A minibinder for a Variovorax tetratricopeptide repeat protein

Our starting design is a helical minibinder of 63 residues that lays its first and third helices against a tetratricopeptide repeat protein from Variovorax.

The target sequence: MTVTPRSTTTAISLDTAAIISERSKRTWQRRLAEGEVIRLADDARGRSMVCLTDVAALICIPLQGDDVDLLLEADAGSAAAQRDLGQLFASHEKYEIAVHWLRQAAEQGDADAMQCLGAAHAAGEGVAQDNDLALMWVARSAAQGHVIARAQTRGLLSCGS

The starting binder: MPKERKERIRKKLIEKLNRLKEKHKDNPKVQKLADQALEILKDPEGIDNLSDVYSLLIEIAMQ

Backbone model:
Amino acid sequence: MTVTPRSTTTAISLDTAAIISERSKRTWQRRLAEGEVIRLADDARGRSMVCLTDVAALICIPLQGDDVDLLLEADAGSAAAQRDLGQLFASHEKYEIAVHWLRQAAEQGDADAMQCLGAAHAAGEGVAQDNDLALMWVARSAAQGHVIARAQTRGLLSCGS
Amino acid sequence: MPKERKERIRKKLIEKLNRLKEKHKDNPKVQKLADQALEILKDPEGIDNLSDVYSLLIEIAMQ
Repeated sequence: MTVTPRSTTTAISLDTAAIISERSKRTWQRRLAEGEVIRLADDARGRSMVCLTDVAALICIPLQGDDVDLLLEADAGSAAAQRDLGQLFASHEKYEIAVHWLRQAAEQGDADAMQCLGAAHAAGEGVAQDNDLALMWVARSAAQGHVIARAQTRGLLSCGS
Repeated sequence: MPKERKERIRKKLIEKLNRLKEKHKDNPKVQKLADQALEILKDPEGIDNLSDVYSLLIEIAMQ
């Protein structure tokens, strides 16, 4: 007789489920209403949450190793995770999704995400091609790089010196 | 970012740069910029310089 494994429920926001599955939020709301997916308790920010297991087969890129942890950290608001997740989606040519995550990281001041957005605008990847917006993101990244260079005494650019 | 994920992204960027070199075979500025970016990515520790690689990708795209 098999013992039923104890369920470990990993939650992800409804908004993130929609984005990474390339489906509308309204599609996910219908799936909840029809019982196709399980609605979990809202998180501390009041976000509607779903089981990651209900999303997993619909994620539009392959996740490997600890990419799931990256996804969960990005969903929770980590700017570094949002940048890394954006770069991961860009590496799979999911440019619109990549820009979504990179924009969130850039709005939190992540200078590497700003450079990625500059490249996206310069090449028209996930956004309309626009050299002026590309240069704007480069300038913002440089301004953060100057801040990061002064913060270099606390170690980001010098690996913790 | 974990080393294994950085390596996956590094490989994809190398592939992208090689495609750009082929697409712009007759453009010496693109060849020079792409070679600079490839040199950064050749270094095992070069993954920490992704901002520099993206800066070069911006310059390539603006050619």

Every structure and binding effect we discuss is computed, and none has been measured.

The binder's first helix offers positive charges to acidic target residues: Arg5 pairs with Asp66 and Asp67, Arg8 with Asp67, Lys16 with Glu125, and Arg19 with Glu93. On its third helix, Tyr54, Ile58, Ala61 and Met62 cover a largely nonpolar stretch of the target. This is our working design until a candidate improves on it.

Binder Arg5, besides its salt bridges, hydrogen-bonds to the backbone of target Asp66 and rests on Leu70. Is Arg5Asn affinity-enhancing, affinity-reducing or neutral? Strongly affinity-reducing, by prediction. Asparagine makes a hydrogen bond to target Asp67, and new contacts appear elsewhere, but these probably cannot replace a long, positive side chain between acidic groups.

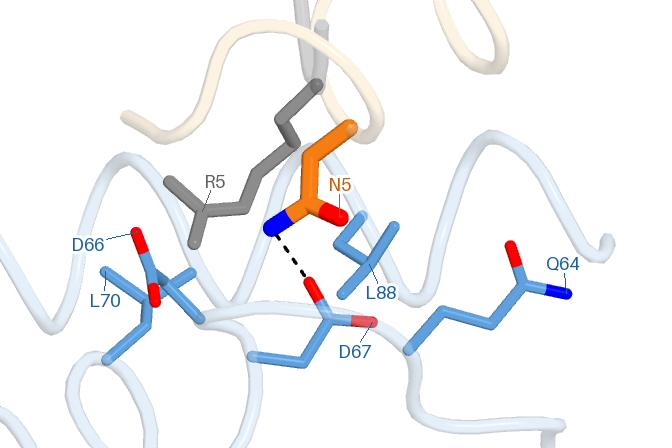
Arg5Asn, with the old side chain in gray, the new one in orange, and target residues including Asp66, Asp67 and Leu70 in blue. Each close-up shows one of several predicted models, with close polar atoms joined by dashes; the discussion ignores those that don't recur across predictions.

Binder Ser51 only grazes target Asp112 and Gln115, while Ala61 sits against Ala122 and Ala123. Do Ser51Tyr and Ala61Trp together affect binding? They seem to: predicted binding weakens. The tyrosine leans on Asp112 and the tryptophan keeps both alanines, but binder Ile9 loses target Gln87. The added bulk may shift how the binder sits.

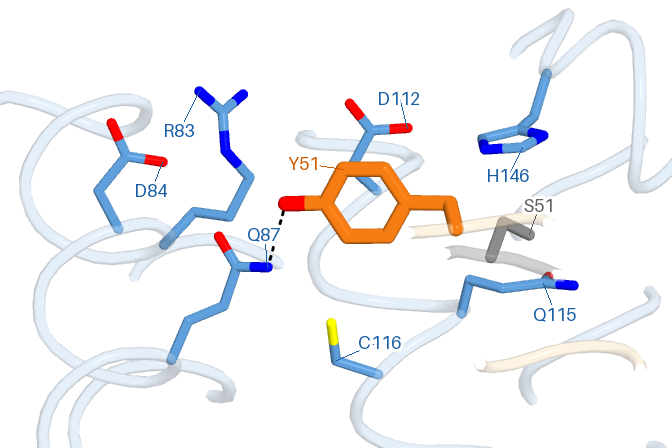
Ser51Tyr, with target Gln87, Asp112, Gln115 and His146.

Binder Gly46 lies in a loop and has no lasting contact with the target. Is the Gly46Ala candidate a weaker or stronger partner? Apparently neither, in the model. Alanine also stays clear of the target, and the loop seems to accept the extra methyl group. We keep glycine.

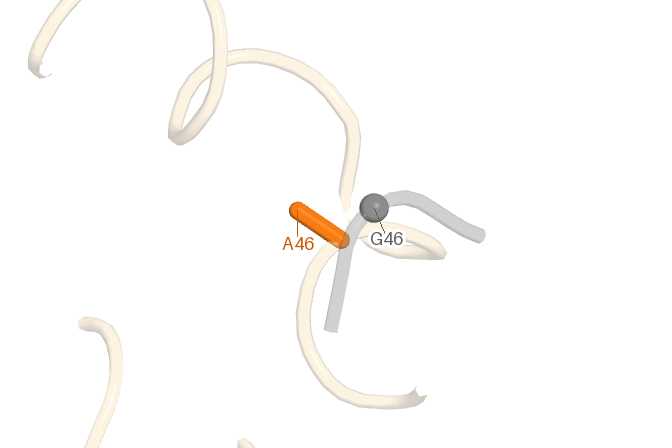
Gly46Ala, with no target residue near enough to draw.

Binder Lys16 pairs with target Glu125, and Leu50 just brushes Gln87. Is a candidate with Lys16Ser and Leu50Lys likely to gain or lose affinity? It is predicted to lose a great deal, and the model cannot place it reliably. Losing the salt bridge is a plausible cause, though the new lysine could contribute.

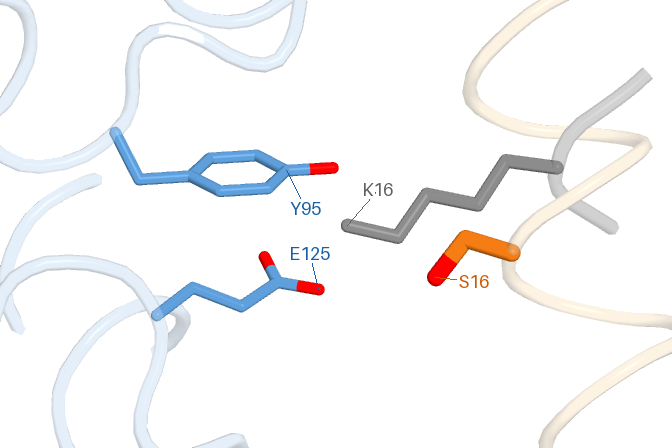
Lys16Ser, with target Tyr95 and Glu125.

Does Lys16His alone, replacing that same partner of target Glu125, compromise recognition? Yes, predicted recognition suffers badly, again with no dependable binding arrangement. Histidine is shorter than lysine and mostly uncharged at neutral pH, which suggests that this position needs reach and positive charge.

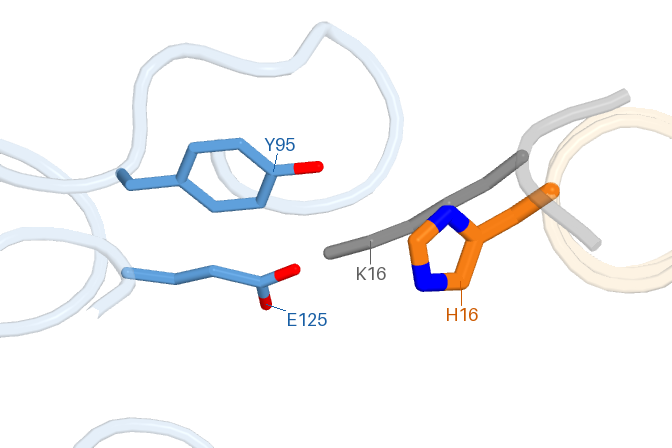
Lys16His, with target Tyr95 and Glu125.

Binder Ile58 covers target Gly118, Ala119 and Val138, while Arg5 holds Asp66 and Asp67. Should we consider Arg5Asn with Ile58Val a downgrade? Yes, a large predicted downgrade, with no trustworthy placement on the target. Arg5Asn is already costly alone, so we learn little about the smaller valine.

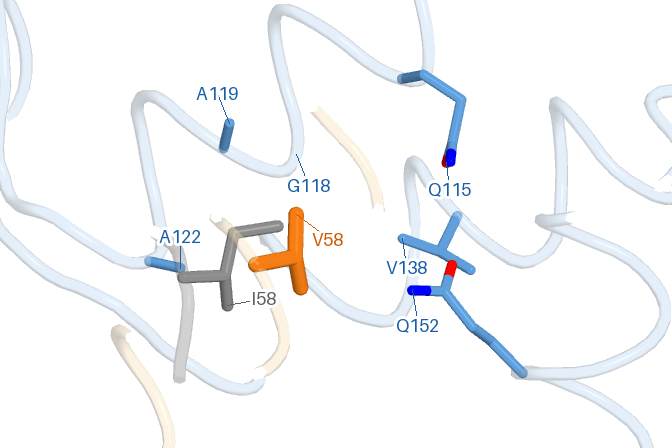
Ile58Val, with target Gly118, Ala119, Ala122 and Val138.

Binder Tyr54 lies against target Gln115 and Cys116, and Lys16 reaches Glu125. How would you classify Lys16Thr with Tyr54Phe? As sharply affinity-reducing, the calculation says, and the binder's position becomes uncertain. This fits the other replacements of Lys16, leaving the value of the tyrosine's hydroxyl unsettled.

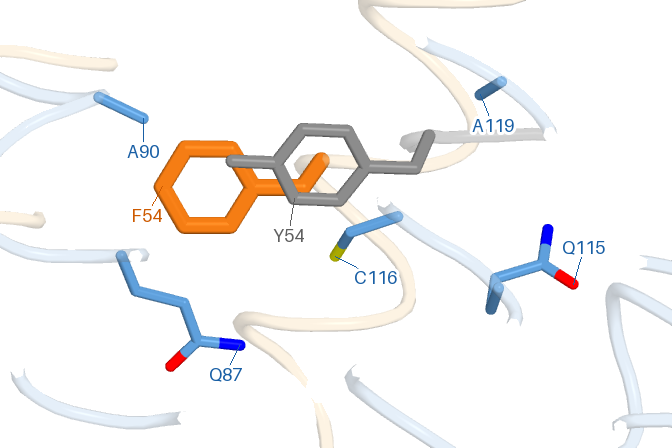
Tyr54Phe, with target Gln87, Gln115, Cys116 and Ala119.

Arg5Gly changes the binder's partner for target Asp66 and Asp67, and Tyr54Asn changes the ring on Gln115 and Cys116. Does the pair affect binding? It seems to: modelled binding weakens greatly. Glycine makes no stable contact and asparagine only skims the ring's former neighbors. Contacts gained elsewhere apparently cannot offset losses on both helices.

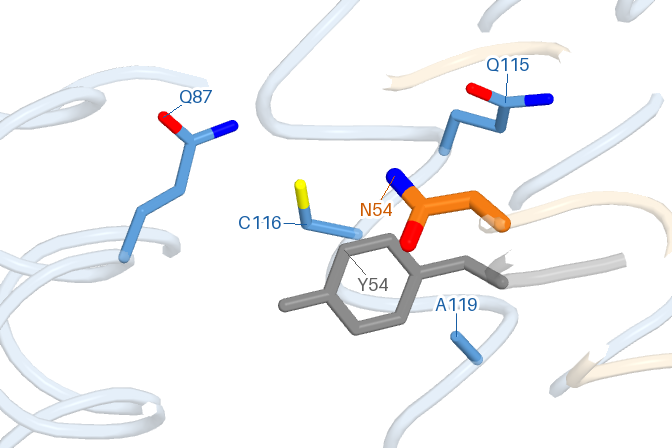
Tyr54Asn, with target Gln87, Gln115, Cys116 and Ala119.

Binder Arg19 pairs with target Glu93, and Met62 nestles among Ala122, Asn131 and Leu135. Do Arg19Val and Met62Ser make a weaker or stronger partner? Much weaker, it appears from the prediction. Neither short side chain keeps hold of the target. A salt bridge and a nonpolar contact vanish together, so we cannot divide the cost between them.

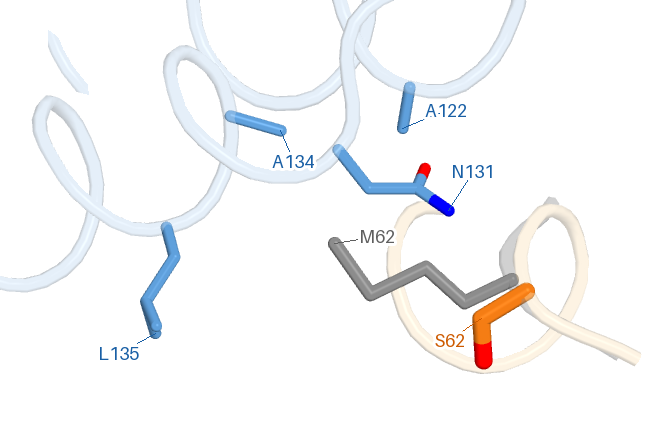
Met62Ser, with target Ala122, Asn131, Ala134 and Leu135.

Return to binder Ser51, at the edge of target Asp112 and Gln115, and Tyr54, on Gln115 and Cys116. Are Ser51Asp and Tyr54Trp together likely to gain or lose affinity? A loss is predicted. The aspartate meets target His146 but sits close to Asp112, where the negative charges probably repel. The tryptophan keeps Cys116 but gives up Gln115, which may also matter.

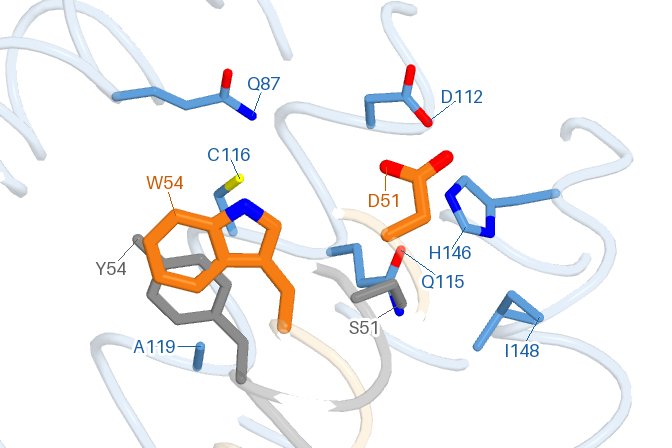
Tyr54Trp and Ser51Asp, with target Asp112, Gln115, Cys116 and His146.

Binder Arg8 runs along target Gln64 and forms a salt bridge with Asp67. Does Arg8Asn compromise recognition? Yes, severely in the model, which finds no convincing way to seat the binder. A short, neutral amide presumably cannot stand in for arginine at Asp67.

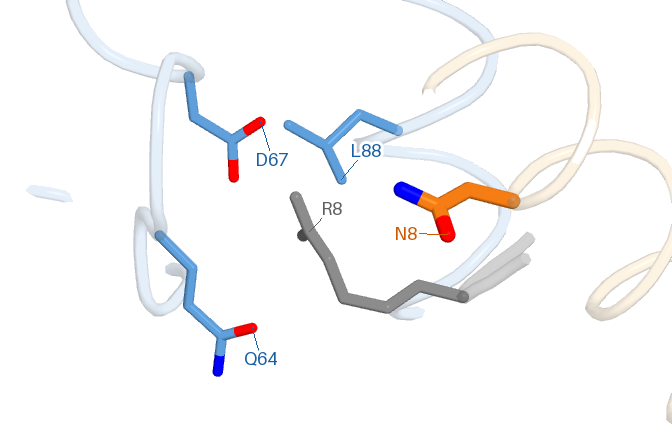
Arg8Asn, with target Gln64, Asp67 and Leu88.

Would Arg8Ser, at that same contact with target Gln64 and Asp67, count as a downgrade? Yes, the computed drop is again large. Serine has no persistent contact with the target. These single changes suggest that Arg8 is needed even with Arg5 available to pair with Asp67.

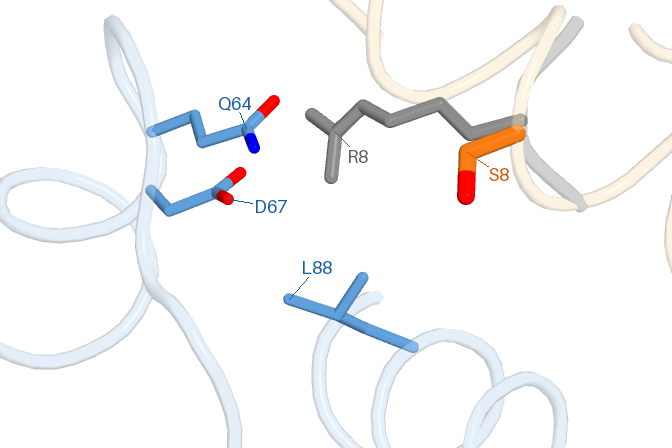
Arg8Ser, with target Gln64, Asp67 and Leu88.

Binder Glu4 is on the first helix but does not regularly touch the target. Does Glu4Gln enhance affinity, reduce it or leave it alone? The prediction is neutral. Glutamine stays unengaged too, so this charge seems dispensable. A hydrogen bond appears between binder Ser51 and target Asp112 without evident benefit, and we keep Glu4.

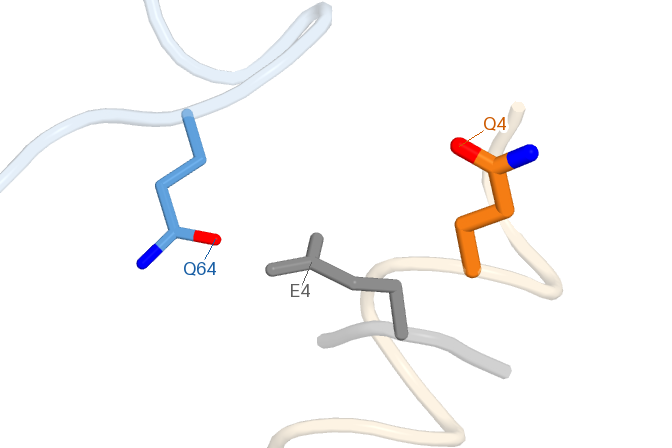
Glu4Gln, with target Gln64.

Binder Arg5 and Arg8 share target Asp67. Does combining Arg5His with Arg8Asp affect binding? It seems to: predicted binding falls steeply, and no reliable complex emerges. The likely reason is that both positive charges are gone and a negative one is offered to an acidic patch.

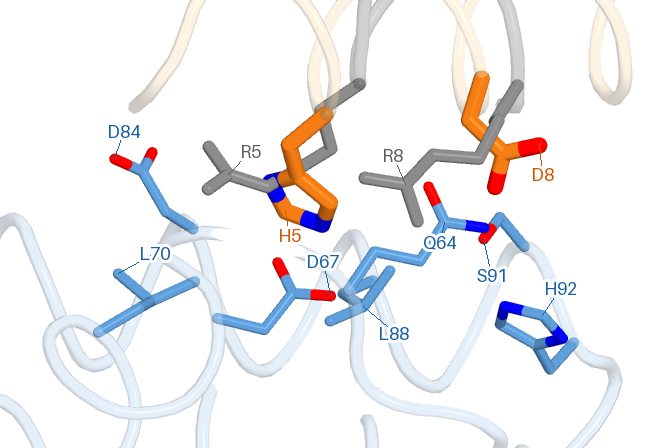
Arg5His and Arg8Asp, with target Gln64, Asp67, Leu70 and Leu88.

Binder Ser51 lightly touches target Asp112 and Gln115, while Met62 lies on Ala122, Asn131 and Leu135. Is the candidate with Ser51Ile and Met62Glu a weaker or stronger partner? Far weaker, as modelled. Isoleucine settles against Gln115, but glutamate loses the methionine's contacts. A charge probably suits that mostly nonpolar site poorly, though neither change is tested alone.

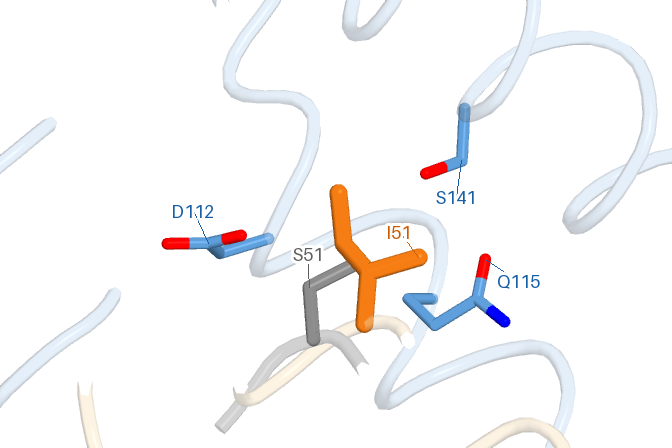
Ser51Ile, with target Asp112, Gln115 and Ser141.

Take binder Ser51 again, near target Asp112, along with Ala61, on Ala122 and Ala123. Should Ser51Asn with Ala61Arg gain or lose affinity? It is computed to lose. Yet asparagine hydrogen-bonds to Asp112, and arginine keeps both alanines while adding a salt bridge to target Glu125. The contacts look attractive and do not explain the result.

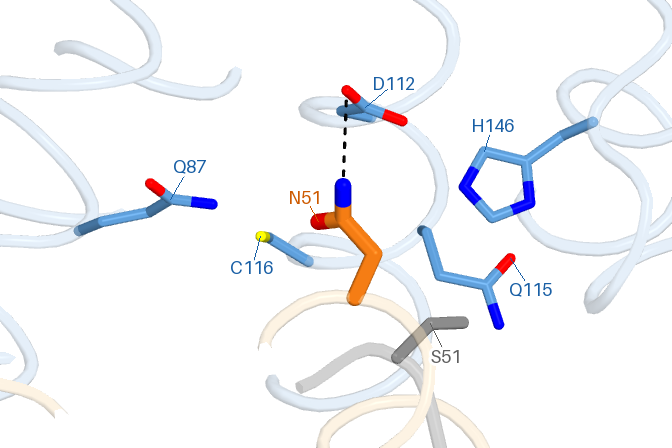
Ser51Asn, with target Asp112, Gln115 and His146.

Binder Leu38 belongs to the second helix and has no sustained contact with the target. Does Leu38Ile compromise recognition? No, predicted recognition improves, and this becomes the working design. Isoleucine also stays off the target, but binder Ile9 gains target Leu88 and Ser91, and Ser51 hydrogen-bonds to Asp112. Perhaps the differently branched side chain adjusts how the helices sit together. The hydrogen bond alone is an unlikely explanation, since it also appears with Glu4Gln.

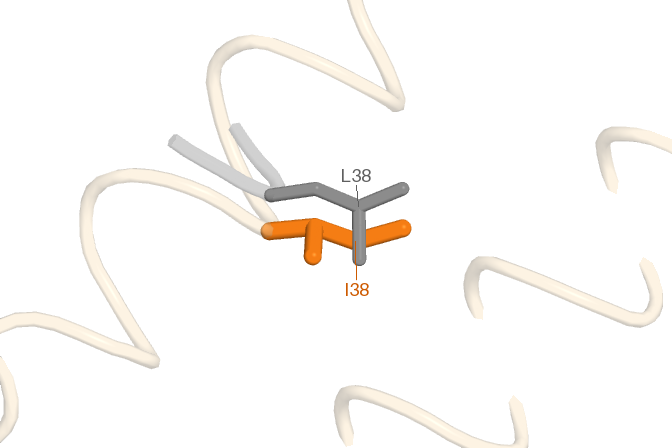
Leu38Ile, with no target residue close enough to show.

In this working design, binder Met1 rests on target Asp84, and Ile58 on Gly118 and Ala119. Is adding Met1Asn and Ile58Thr a downgrade? No, a predicted upgrade, and both changes join Leu38Ile in the working design. The backbone of Asn1 hydrogen-bonds to target Asp66, while Thr58 hydrogen-bonds to the backbone of Ala119 and lies against Ala122. Binder Arg5 gains target Leu88 but loses its bond to the Asp66 backbone, and binder Asp52 and Ser55 let go of target Ile148 and Gln152, respectively. Threonine may suit a surface where small residues leave the backbone accessible, but we cannot credit either change separately.

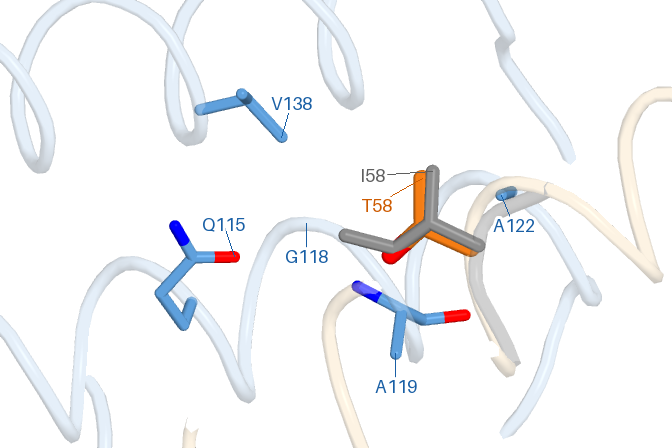
Ile58Thr, with target Gly118, Ala119, Ala122 and Val138.

Binder Ser55 hydrogen-bonds to target Gln115, while Gly46 remains away from the interface. How should we classify Gly46Lys with Ser55Gly? As neutral for predicted affinity, so neither is carried forward. Lysine finds no partner, and glycine only grazes target Gln115 and Gln152. New contacts from binder Ser51 to Gln115 and from Thr58 to Gly118 may make up for the missing hydrogen bond.

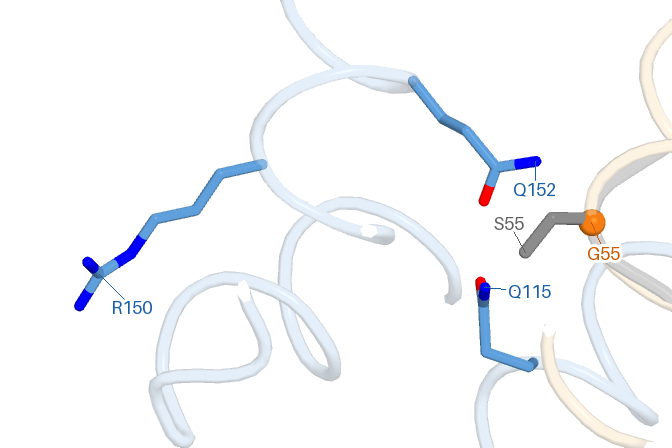
Ser55Gly, with target Gln115, Arg150 and Gln152.

The best design overall carries Met1Asn, Leu38Ile and Ile58Thr. It is predicted to bind better than the starting design, and its interface is modelled with confidence.

Its sequence: NPKERKERIRKKLIEKLNRLKEKHKDNPKVQKLADQAIEILKDPEGIDNLSDVYSLLTEIAMQ

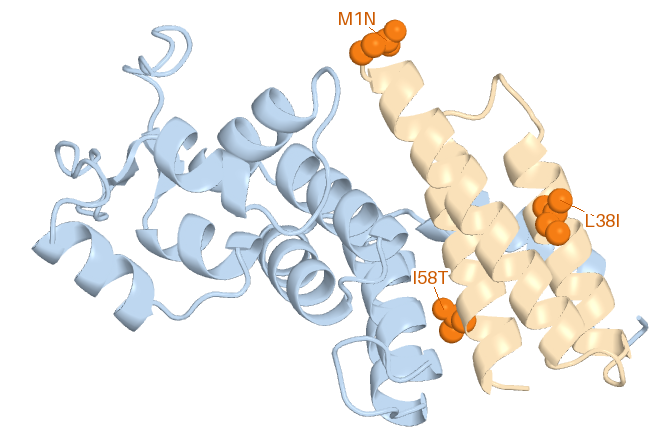
The whole final complex, with the target in pale blue, the binder in pale orange, and side chains that differ from the start as orange spheres.

So what does this target want from a binder? The predictions favor long, positive side chains on the first helix: Arg5 and Arg8 at target Asp67, and Lys16 at Glu125. Single changes at each are very costly. Binder Arg19, at target Glu93, looks worth keeping too, though it is changed only alongside Met62.

On the third helix, where the evidence comes from paired changes, the predictions favor tyrosine at 54 against target Gln115 and Cys116, a small residue at 61 against Ala122 and Ala123, and nonpolar methionine at 62 reaching Leu135. They also favor threonine at 58, bonded to the target's backbone, together with asparagine at 1, and isoleucine at 38 behind the interface. Binder positions 4, 46 and 55 tolerate the changes tried.

The predictions argue against shortening or neutralizing the first helix's positive anchors, putting negative charge beside target Asp67 or Asp112, and placing a small polar or acidic residue at binder position 62. They also disfavor enlarging positions 51 and 61 together, even when that adds contacts.